# Nanobody edits against an HPt domain

A tryptophan, with its broad indole ring, is the most distinctive residue of a helical site on an HPt domain-containing protein from Alphaproteobacteria. The binder is a 125-residue nanobody. Every structure and outcome here is a computational prediction, with nothing measured.

Target sequence: MSTGPGSGGGAVDFDHLETYCAGDMQVVTDVLVVFREQAQAWAERLADPGEGGPSEGWRDLAHTIKGAARGIGALALGEAADRAEHGAPSDLAAVRAELDAAVAEVEGYLTRIGGG

Starting nanobody: QVQLVESGGGSVQAGGSLRLSCAASGKTFSILAVGWFRQAPGKEREGVAALIIVLGLTYYADSVKGRFTVSLDNAKNTVYLQMNSLKPEDTALYYCAARTSVSNDYLSPEYYLYWGQGTQVTVSA

Predicted starting complex, target first:
């Protein structure tokens, strides 16, 4: 699997976060750990949106996911969340798919920088 | 170092609103989260709200959920606490605080390294 900018589809642009954190890898790690923990809670809220969609608050959930995704450089997740925030509950399936992809990338990244 | 300055405190009748500001200066890139805390006379300092800056994630004490909102203005390096539907029990000295870690409870004061001097909020019955 390719690495680096423009390498063809990492779900997360980690250079974005590293630049934001001024290269402080402990801060990068801490932010990504928080994202992973929150993503578990979001996945649970997304897991059963119901046949007619989730209950009240789904646009706020999408808005929250959008901000967090953009914060760590998860572009596709951010776009899916933006679409859901301005669309319909049926758009949340794409949010869940992109969330899973972003989490997988975050887990791999944390292993790579922690495993050295 | 980081310097934090609160403002916006004052007196208001129950049911009213206030907006507190926390202006940050200095080495602000090291700040990961900002929290709002309050302390009434004779009581321990308690967490009210927190914001993880880069993620935009917020946390609230149960006693203020639905009434208080924390937000960030990146251009001004300022975090706000909008306090609506104020009650006499919200009367306290309010502090903003900043931390450089995220491994634990965001409403626990022991994890915060930098503190402002506080701004008084008084809510009359």
């Amino acid at each position: 699997m390719s690495t680096g900018p423009g390498s063809g589809g990492g779900a997360v642009d980690f250079d974005h976060l590293e630049t934001y954190c001024a290269g402080d890898m402990q801060v990068v790690t801490d932010v990504l750990v928080v994202f992973r923990e929150q993503a578990q809670a979001w996945a649970e809220r997304l897991a059963d949106p119901g046949e007619g969609g989730p209950s009240e608050g789904w646009r706020d959930l999408a808005h929250t996911i959008k901000g967090a995704a953009r914060g760590i450089g998860a572009l596709a997740l951010g776009e899916a969340a933006d679409r859901a925030e301005h669309g319909a509950p049926s758009d949340l399936a794409a949010v869940r798919a992109e969330l899973d992809a972003a989490v997988a990338e975050v887990e791999g990244y944390l292993t790579r920088i922690g495993g050295g | 170092q980081v310097q934090l300055v609160e403002s916006g405190g004052g007196s208001v009748q129950a049911g009213g609103s206030l907006r507190l500001s926390c202006a940050a200066s200095g080495k602000t890139f090291s700040i990961l989260a900002v929290g709002w805390f309050r302390q009434a006379p004779g009581k321990e300092r308690e967490g009210v709200a927190a914001l993880i800056i880069v993620l935009g994630l917020t946390y609230y004490a149960d006693s203020v959920k639905g009434r208080f909102t924390v937000s960030l203005d990146n251009a001004k390096n300022t975090v706000y606490l909008q306090m609506n539907s104020l009650k006499p029990e919200d009367t306290a000295l309010y502090y903003c605080a900043a931390r450089t870690s995220v491994s634990n409870d965001y409403l626990s004061p022991e994890y915060y390294l930098y503190w402002g001097q506080g701004t008084q909020v008084t809510v009359s019955a």

Numbering runs sequentially along each chain, without an antibody scheme. At the start, the binder's CDR2 supplies most contacts. V54 rests on target Y20, V31 and G71. L55 lies against target V31, V34 and A68, and forms a backbone-to-backbone hydrogen bond with A68. L57 meets target Q38 and the tryptophan, W42, while Y59 hydrogen-bonds to target Q38. From CDR3, V102 touches target D30 and V34.

All edits are in the binder. Each mutant is built from and compared with the baseline, the best design so far.

## Mutant 1

What do L32K in CDR1 and I52M in CDR2 do together?

Result: The modelled interaction gets stronger, and this becomes the baseline. L32 only grazes target V27 and V31, whereas K32 settles against V27, plausibly through its hydrocarbon stem. I52 skims target V34, while M52 contacts both V31 and V34. Binder V102 trades target V34 for V31. Neither edit can yet take the credit.

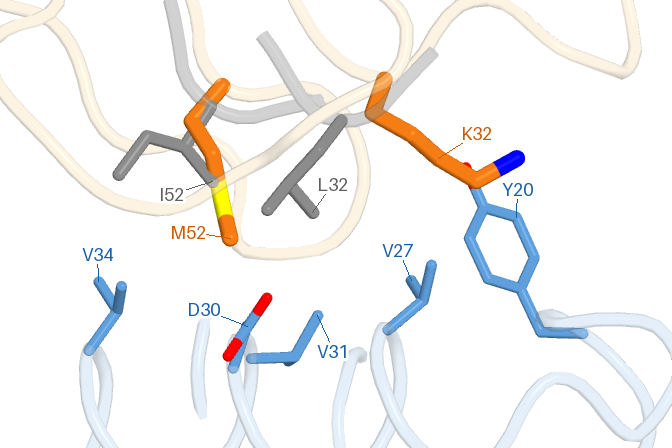
L32K and I52M near target V27, V31 and V34, with old side chains gray, new ones orange and target residues blue. Here and below, any dashes link polar atoms that lie close in one sampled model; only those that persist from model to model count as bonds in the text.

## Mutant 2

What happens when M52I restores the original isoleucine?

Result: The reversal is predicted to be beneficial and is kept. I52 holds target V34 but gives up methionine's contact with V31. Binder K32 gains target Y20, and binder L55 loses target F35. Only L32K now separates the baseline from the start, so that edit accounts for the net gain.

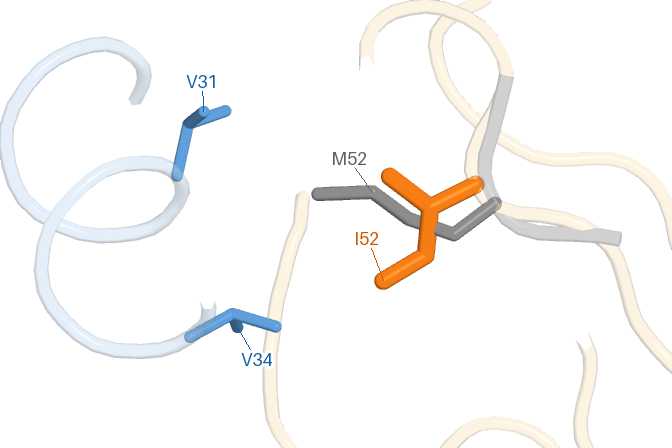
M52I beside target V31 and V34.

## Mutant 3

How does the same position respond to I52F?

Result: The modelled interaction gets much weaker. F52 reaches target V31 as well as V34, and binder L55 picks up target F35 and G71, but binder V54 loses G71. Both methionine and phenylalanine touch more than isoleucine and fare worse, suggesting that a compact branched side chain seats the loop better.

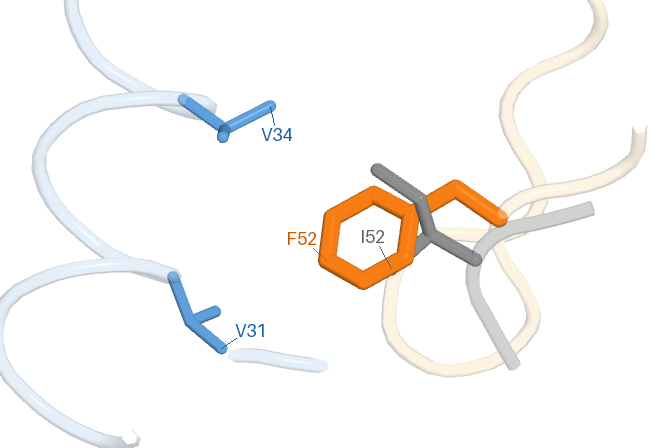
I52F next to target V31 and V34.

## Mutant 4

What is the effect of T100R in CDR3?

Result: It is predicted to be neutral, and the baseline stays. Threonine and arginine each only brush target V27, so the added length and charge probably have little to act on.

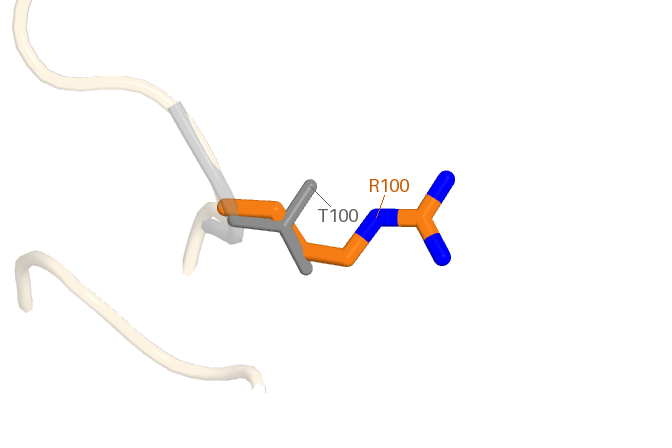
T100R, with no target residue close enough to be drawn.

## Mutant 5

What follows from V102R, in the same loop?

Result: This edit is predicted to be strongly deleterious. V102 sits against target D30 and V31, but the mutant cannot be placed reliably on the target. Although arginine could in principle pair with D30, its size and charge may be hard to accommodate beside the nonpolar V31.

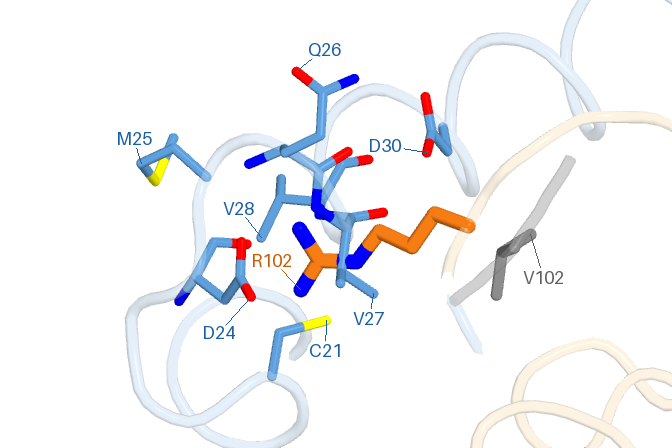
V102R laid onto the earlier design's pose, near target V27 and D30.

## Mutant 6

How do V54L and L55F fare as a pair?

Result: The modelled interaction weakens sharply, and no dependable binding arrangement emerges. In the baseline, these CDR2 neighbors cover target Y20, V31, V34, A68 and G71. Enlarging both may overfill that surface, though this mutant cannot separate their effects.

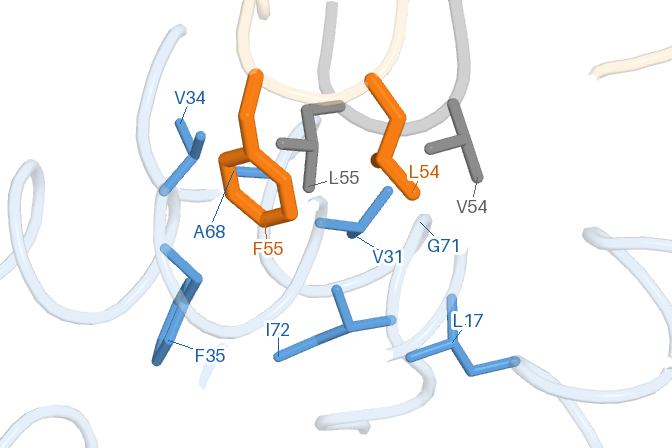
V54L and L55F among target V31, V34, F35, A68 and G71.

## Mutant 7

What comes of combining I52Q, L57G and Y106I?

Result: The combination is predicted to be highly deleterious, leaving the binder's placement uncertain. Glutamine puts a polar group where I52 meets target V34, and glycine removes the side chain lying on target Q38 and W42. Y106, in CDR3, only skims target V34. Lost nonpolar packing is a plausible cause, but no edit is isolated.

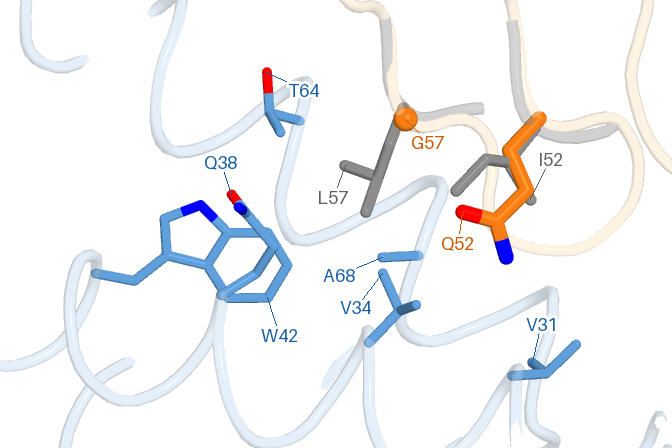
I52Q and L57G laid onto the earlier design's pose, near target V34, Q38 and W42.

## Mutant 8

Where do V54L, T100D and N104R take the design?

Result: The modelled interaction gets weaker. L54 keeps valine's partners, target Y20, V31 and G71, and D100 remains at the fringe of target V27. In CDR3, R104 replaces asparagine's hydrogen bond to target E37 with a salt bridge. These contacts do not explain the decline, but the new charge pair evidently does not rescue the combination.

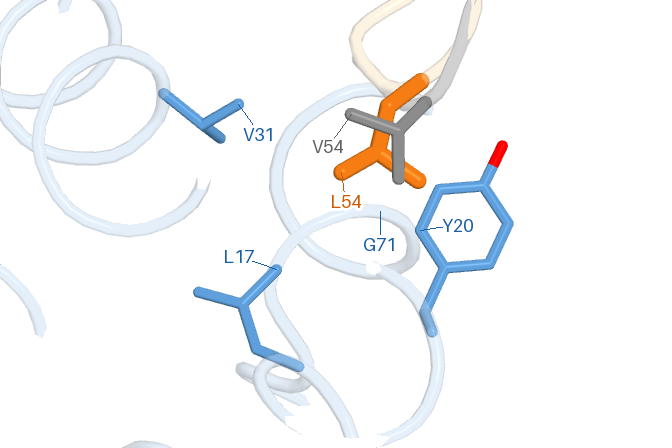
V54L near target L17, Y20, V31 and G71.

## Mutant 9

What is the outcome of I53T in CDR2 with V102I?

Result: A much weaker interaction is predicted. I53 hardly reaches target Y20, whereas the hydroxyl-bearing T53 hydrogen-bonds to it. Binder K32 meanwhile loses its contact with that tyrosine, and I102 retains target D30 and V31. The new bond may come at the expense of packing, although either edit could be responsible.

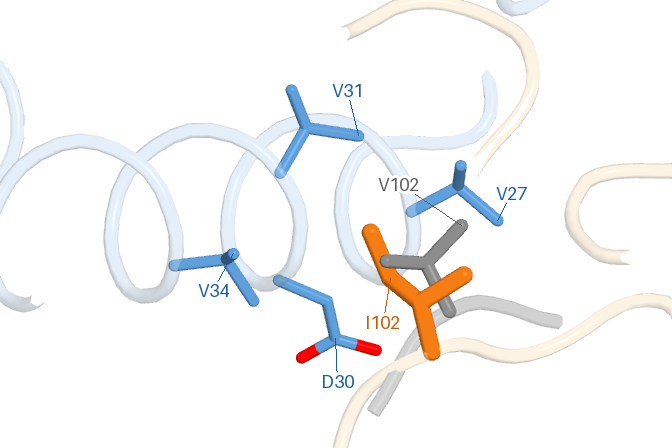
V102I beside target V27, D30, V31 and V34.

## Mutant 10

How do K32M, V102I and N104G perform together?

Result: They are predicted to be deleterious. M32 keeps lysine's contacts with target Y20 and V27, and I102 keeps target D30 and V31. Glycine at 104 forfeits the hydrogen bond to target E37. That loss may matter, but so may V102I, which this mutant shares with the previous one.

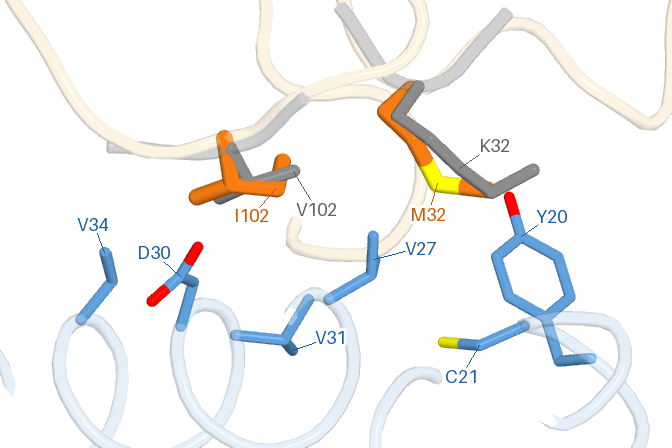
K32M and V102I near target Y20, V27, D30 and V31.

## Mutant 11

What happens with F29N, L55F and Y59N?

Result: The modelled interaction becomes far weaker, and the complex has no trustworthy geometry. In the baseline, F29 of CDR1 makes no lasting target contact, and Y59 only grazes target V34 and Q38. L55 has both close packing and the backbone bond to target A68, making L55F the likeliest cause, though it is not isolated here.

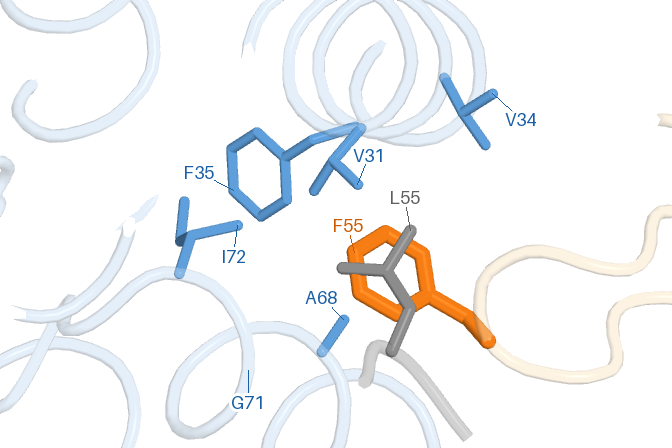
L55F near target V31, V34, F35 and A68.

## Mutant 12

What does V54Y do by itself?

Result: It is predicted to be severely deleterious, and the binder shifts on the target. Y54 gives up target Y20 and G71, lying instead on D30 and V31 and hydrogen-bonding to D30. Binder K32 swaps target Y20 and V27 for a salt bridge with D30. Binder L55 gains target F35 and G71 but loses its backbone bond to A68. The ring seems too large for valine's place, and the new polar contacts do not compensate.

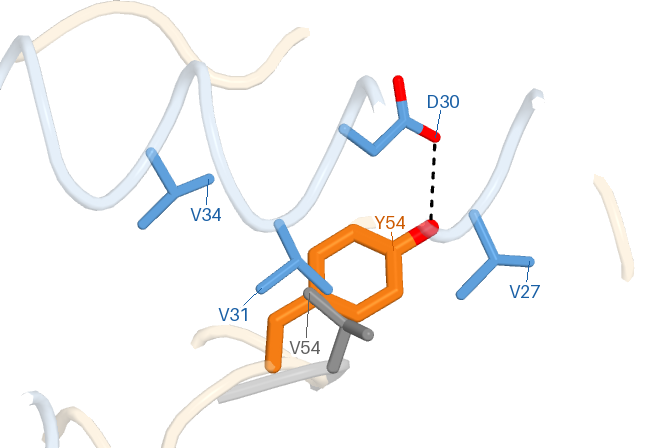
V54Y near target D30 and V31, with the old binder laid onto the new pose.

## Mutant 13

What is the joint effect of K32H, I53L and Y106F?

Result: The modelled interaction gets stronger, and all three edits enter the baseline. H32 keeps target V27 and exchanges Y20 for C21. L53, like isoleucine, only brushes target Y20, while F106 loses tyrosine's faint contact with target V34. A good fit of the small imidazole ring is one possible explanation, but the credit cannot be divided.

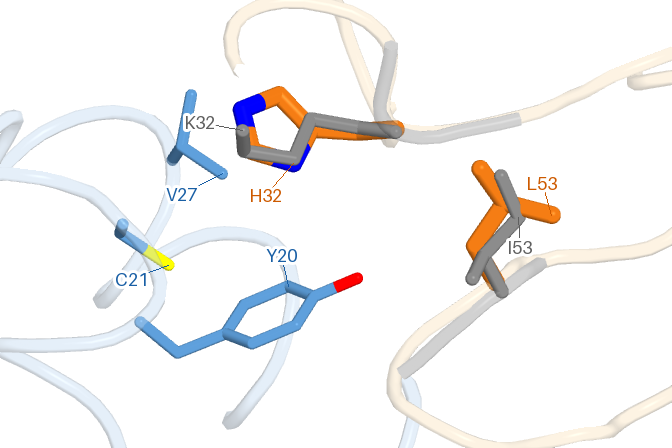
K32H and I53L beside target Y20, C21 and V27.

## Mutant 14

How does CDR2 respond to L53F, L57I and Y59F?

Result: Together they weaken the modelled interaction. F53 stays marginal to target Y20. I57 adds target A68 to leucine's contacts with Q38 and W42, and F59 rests on target Q38, which tyrosine only skimmed. Packing appears to increase, so the contacts leave this result unexplained.

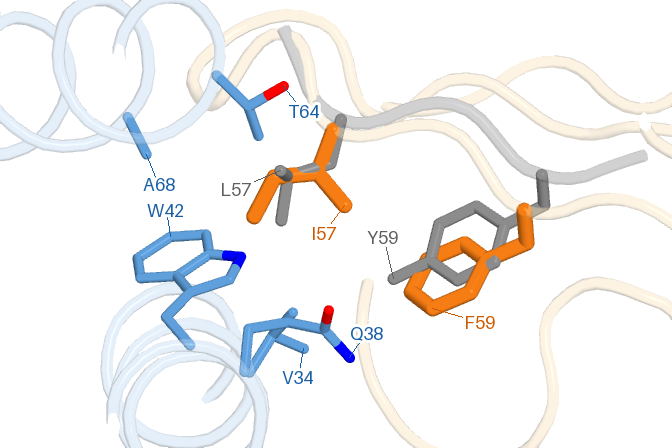
L57I and Y59F near target Q38, W42 and A68.

## Mutant 15

What does H32F change?

Result: The predicted effect is strongly deleterious. F32 lies on target D30 and V31 instead of histidine's C21 and V27, and binder V102 loses V31. New contacts form between binder F29 and target A22 and between binder L55 and target F35, and binder N74 hydrogen-bonds to target Y20. The larger, nonpolar ring may be intruding on the surface V102 uses.

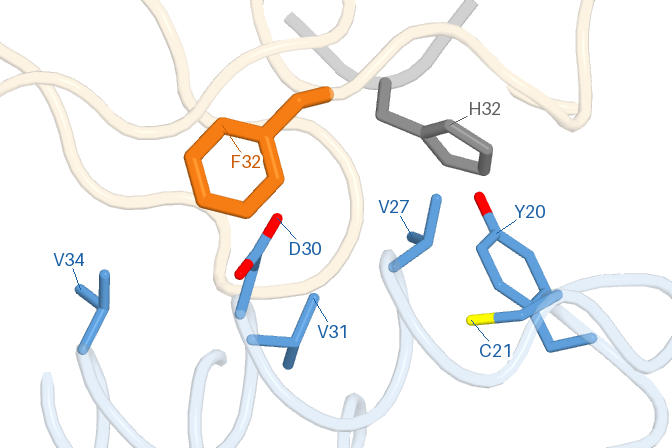
H32F among target C21, V27, D30 and V31.

## Mutant 16

What does L55F do alone?

Result: The modelled interaction gets much weaker, with no credible placement of the binder. Leucine fits against target V31, V34 and A68 while its backbone bonds to A68, and a rigid ring probably cannot preserve that fit. This edit could by itself explain mutants 6 and 11, although they come from an earlier baseline.

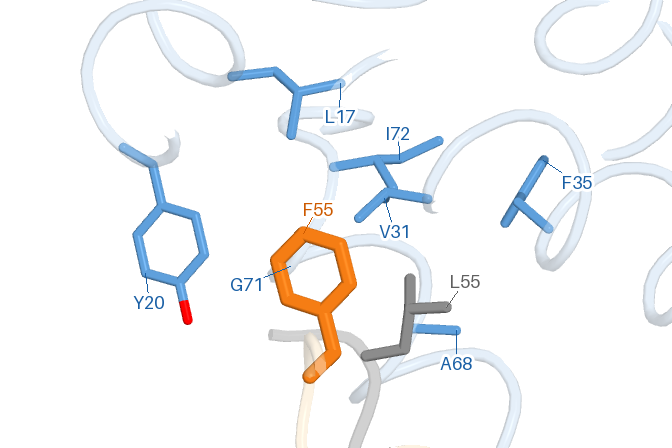
L55F beside target V31, F35, A68 and G71.

## The final design and what the target wants

The best design is mutant 13, which differs from the start by L32H, I53L and Y106F. Its interface is confidently predicted, and its modelled interaction is far stronger than the starting one.

Final nanobody: QVQLVESGGGSVQAGGSLRLSCAASGKTFSIHAVGWFRQAPGKEREGVAALILVLGLTYYADSVKGRFTVSLDNAKNTVYLQMNSLKPEDTALYYCAARTSVSNDFLSPEYYLYWGQGTQVTVSA

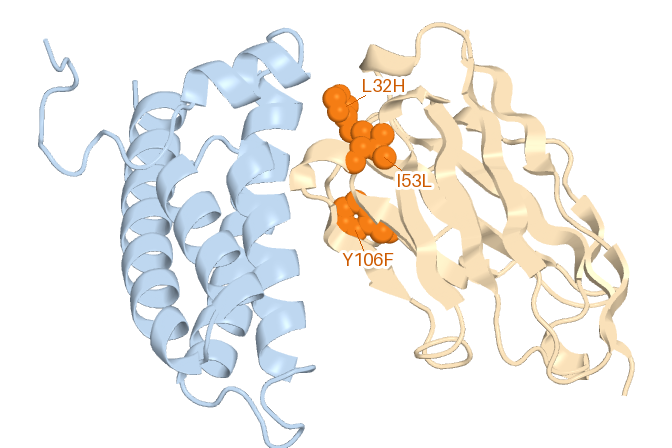
The whole final complex, with the target pale blue, the binder pale orange and side chains that differ from the start as orange spheres.

The predictions favor modest aliphatic side chains on this largely nonpolar helical surface. In the binder, that means valine at 54 against target Y20, V31 and G71, and leucine at 55 against target V31, V34 and A68, with its backbone bond intact. Leucine at 57 covers target Q38 and W42, and valine at 102 covers target D30 and V31. Isoleucine is the preferred support at 52. At 32, lysine improves on leucine, and histidine against target C21 and V27 belongs to the best combination.

The predictions disfavor phenylalanine at binder positions 32, 52 and 55, tyrosine at 54 and arginine at 102. Extra contacts, hydrogen bonds and salt bridges are no guarantee of improvement here, and the models favor keeping the close fit of CDR2.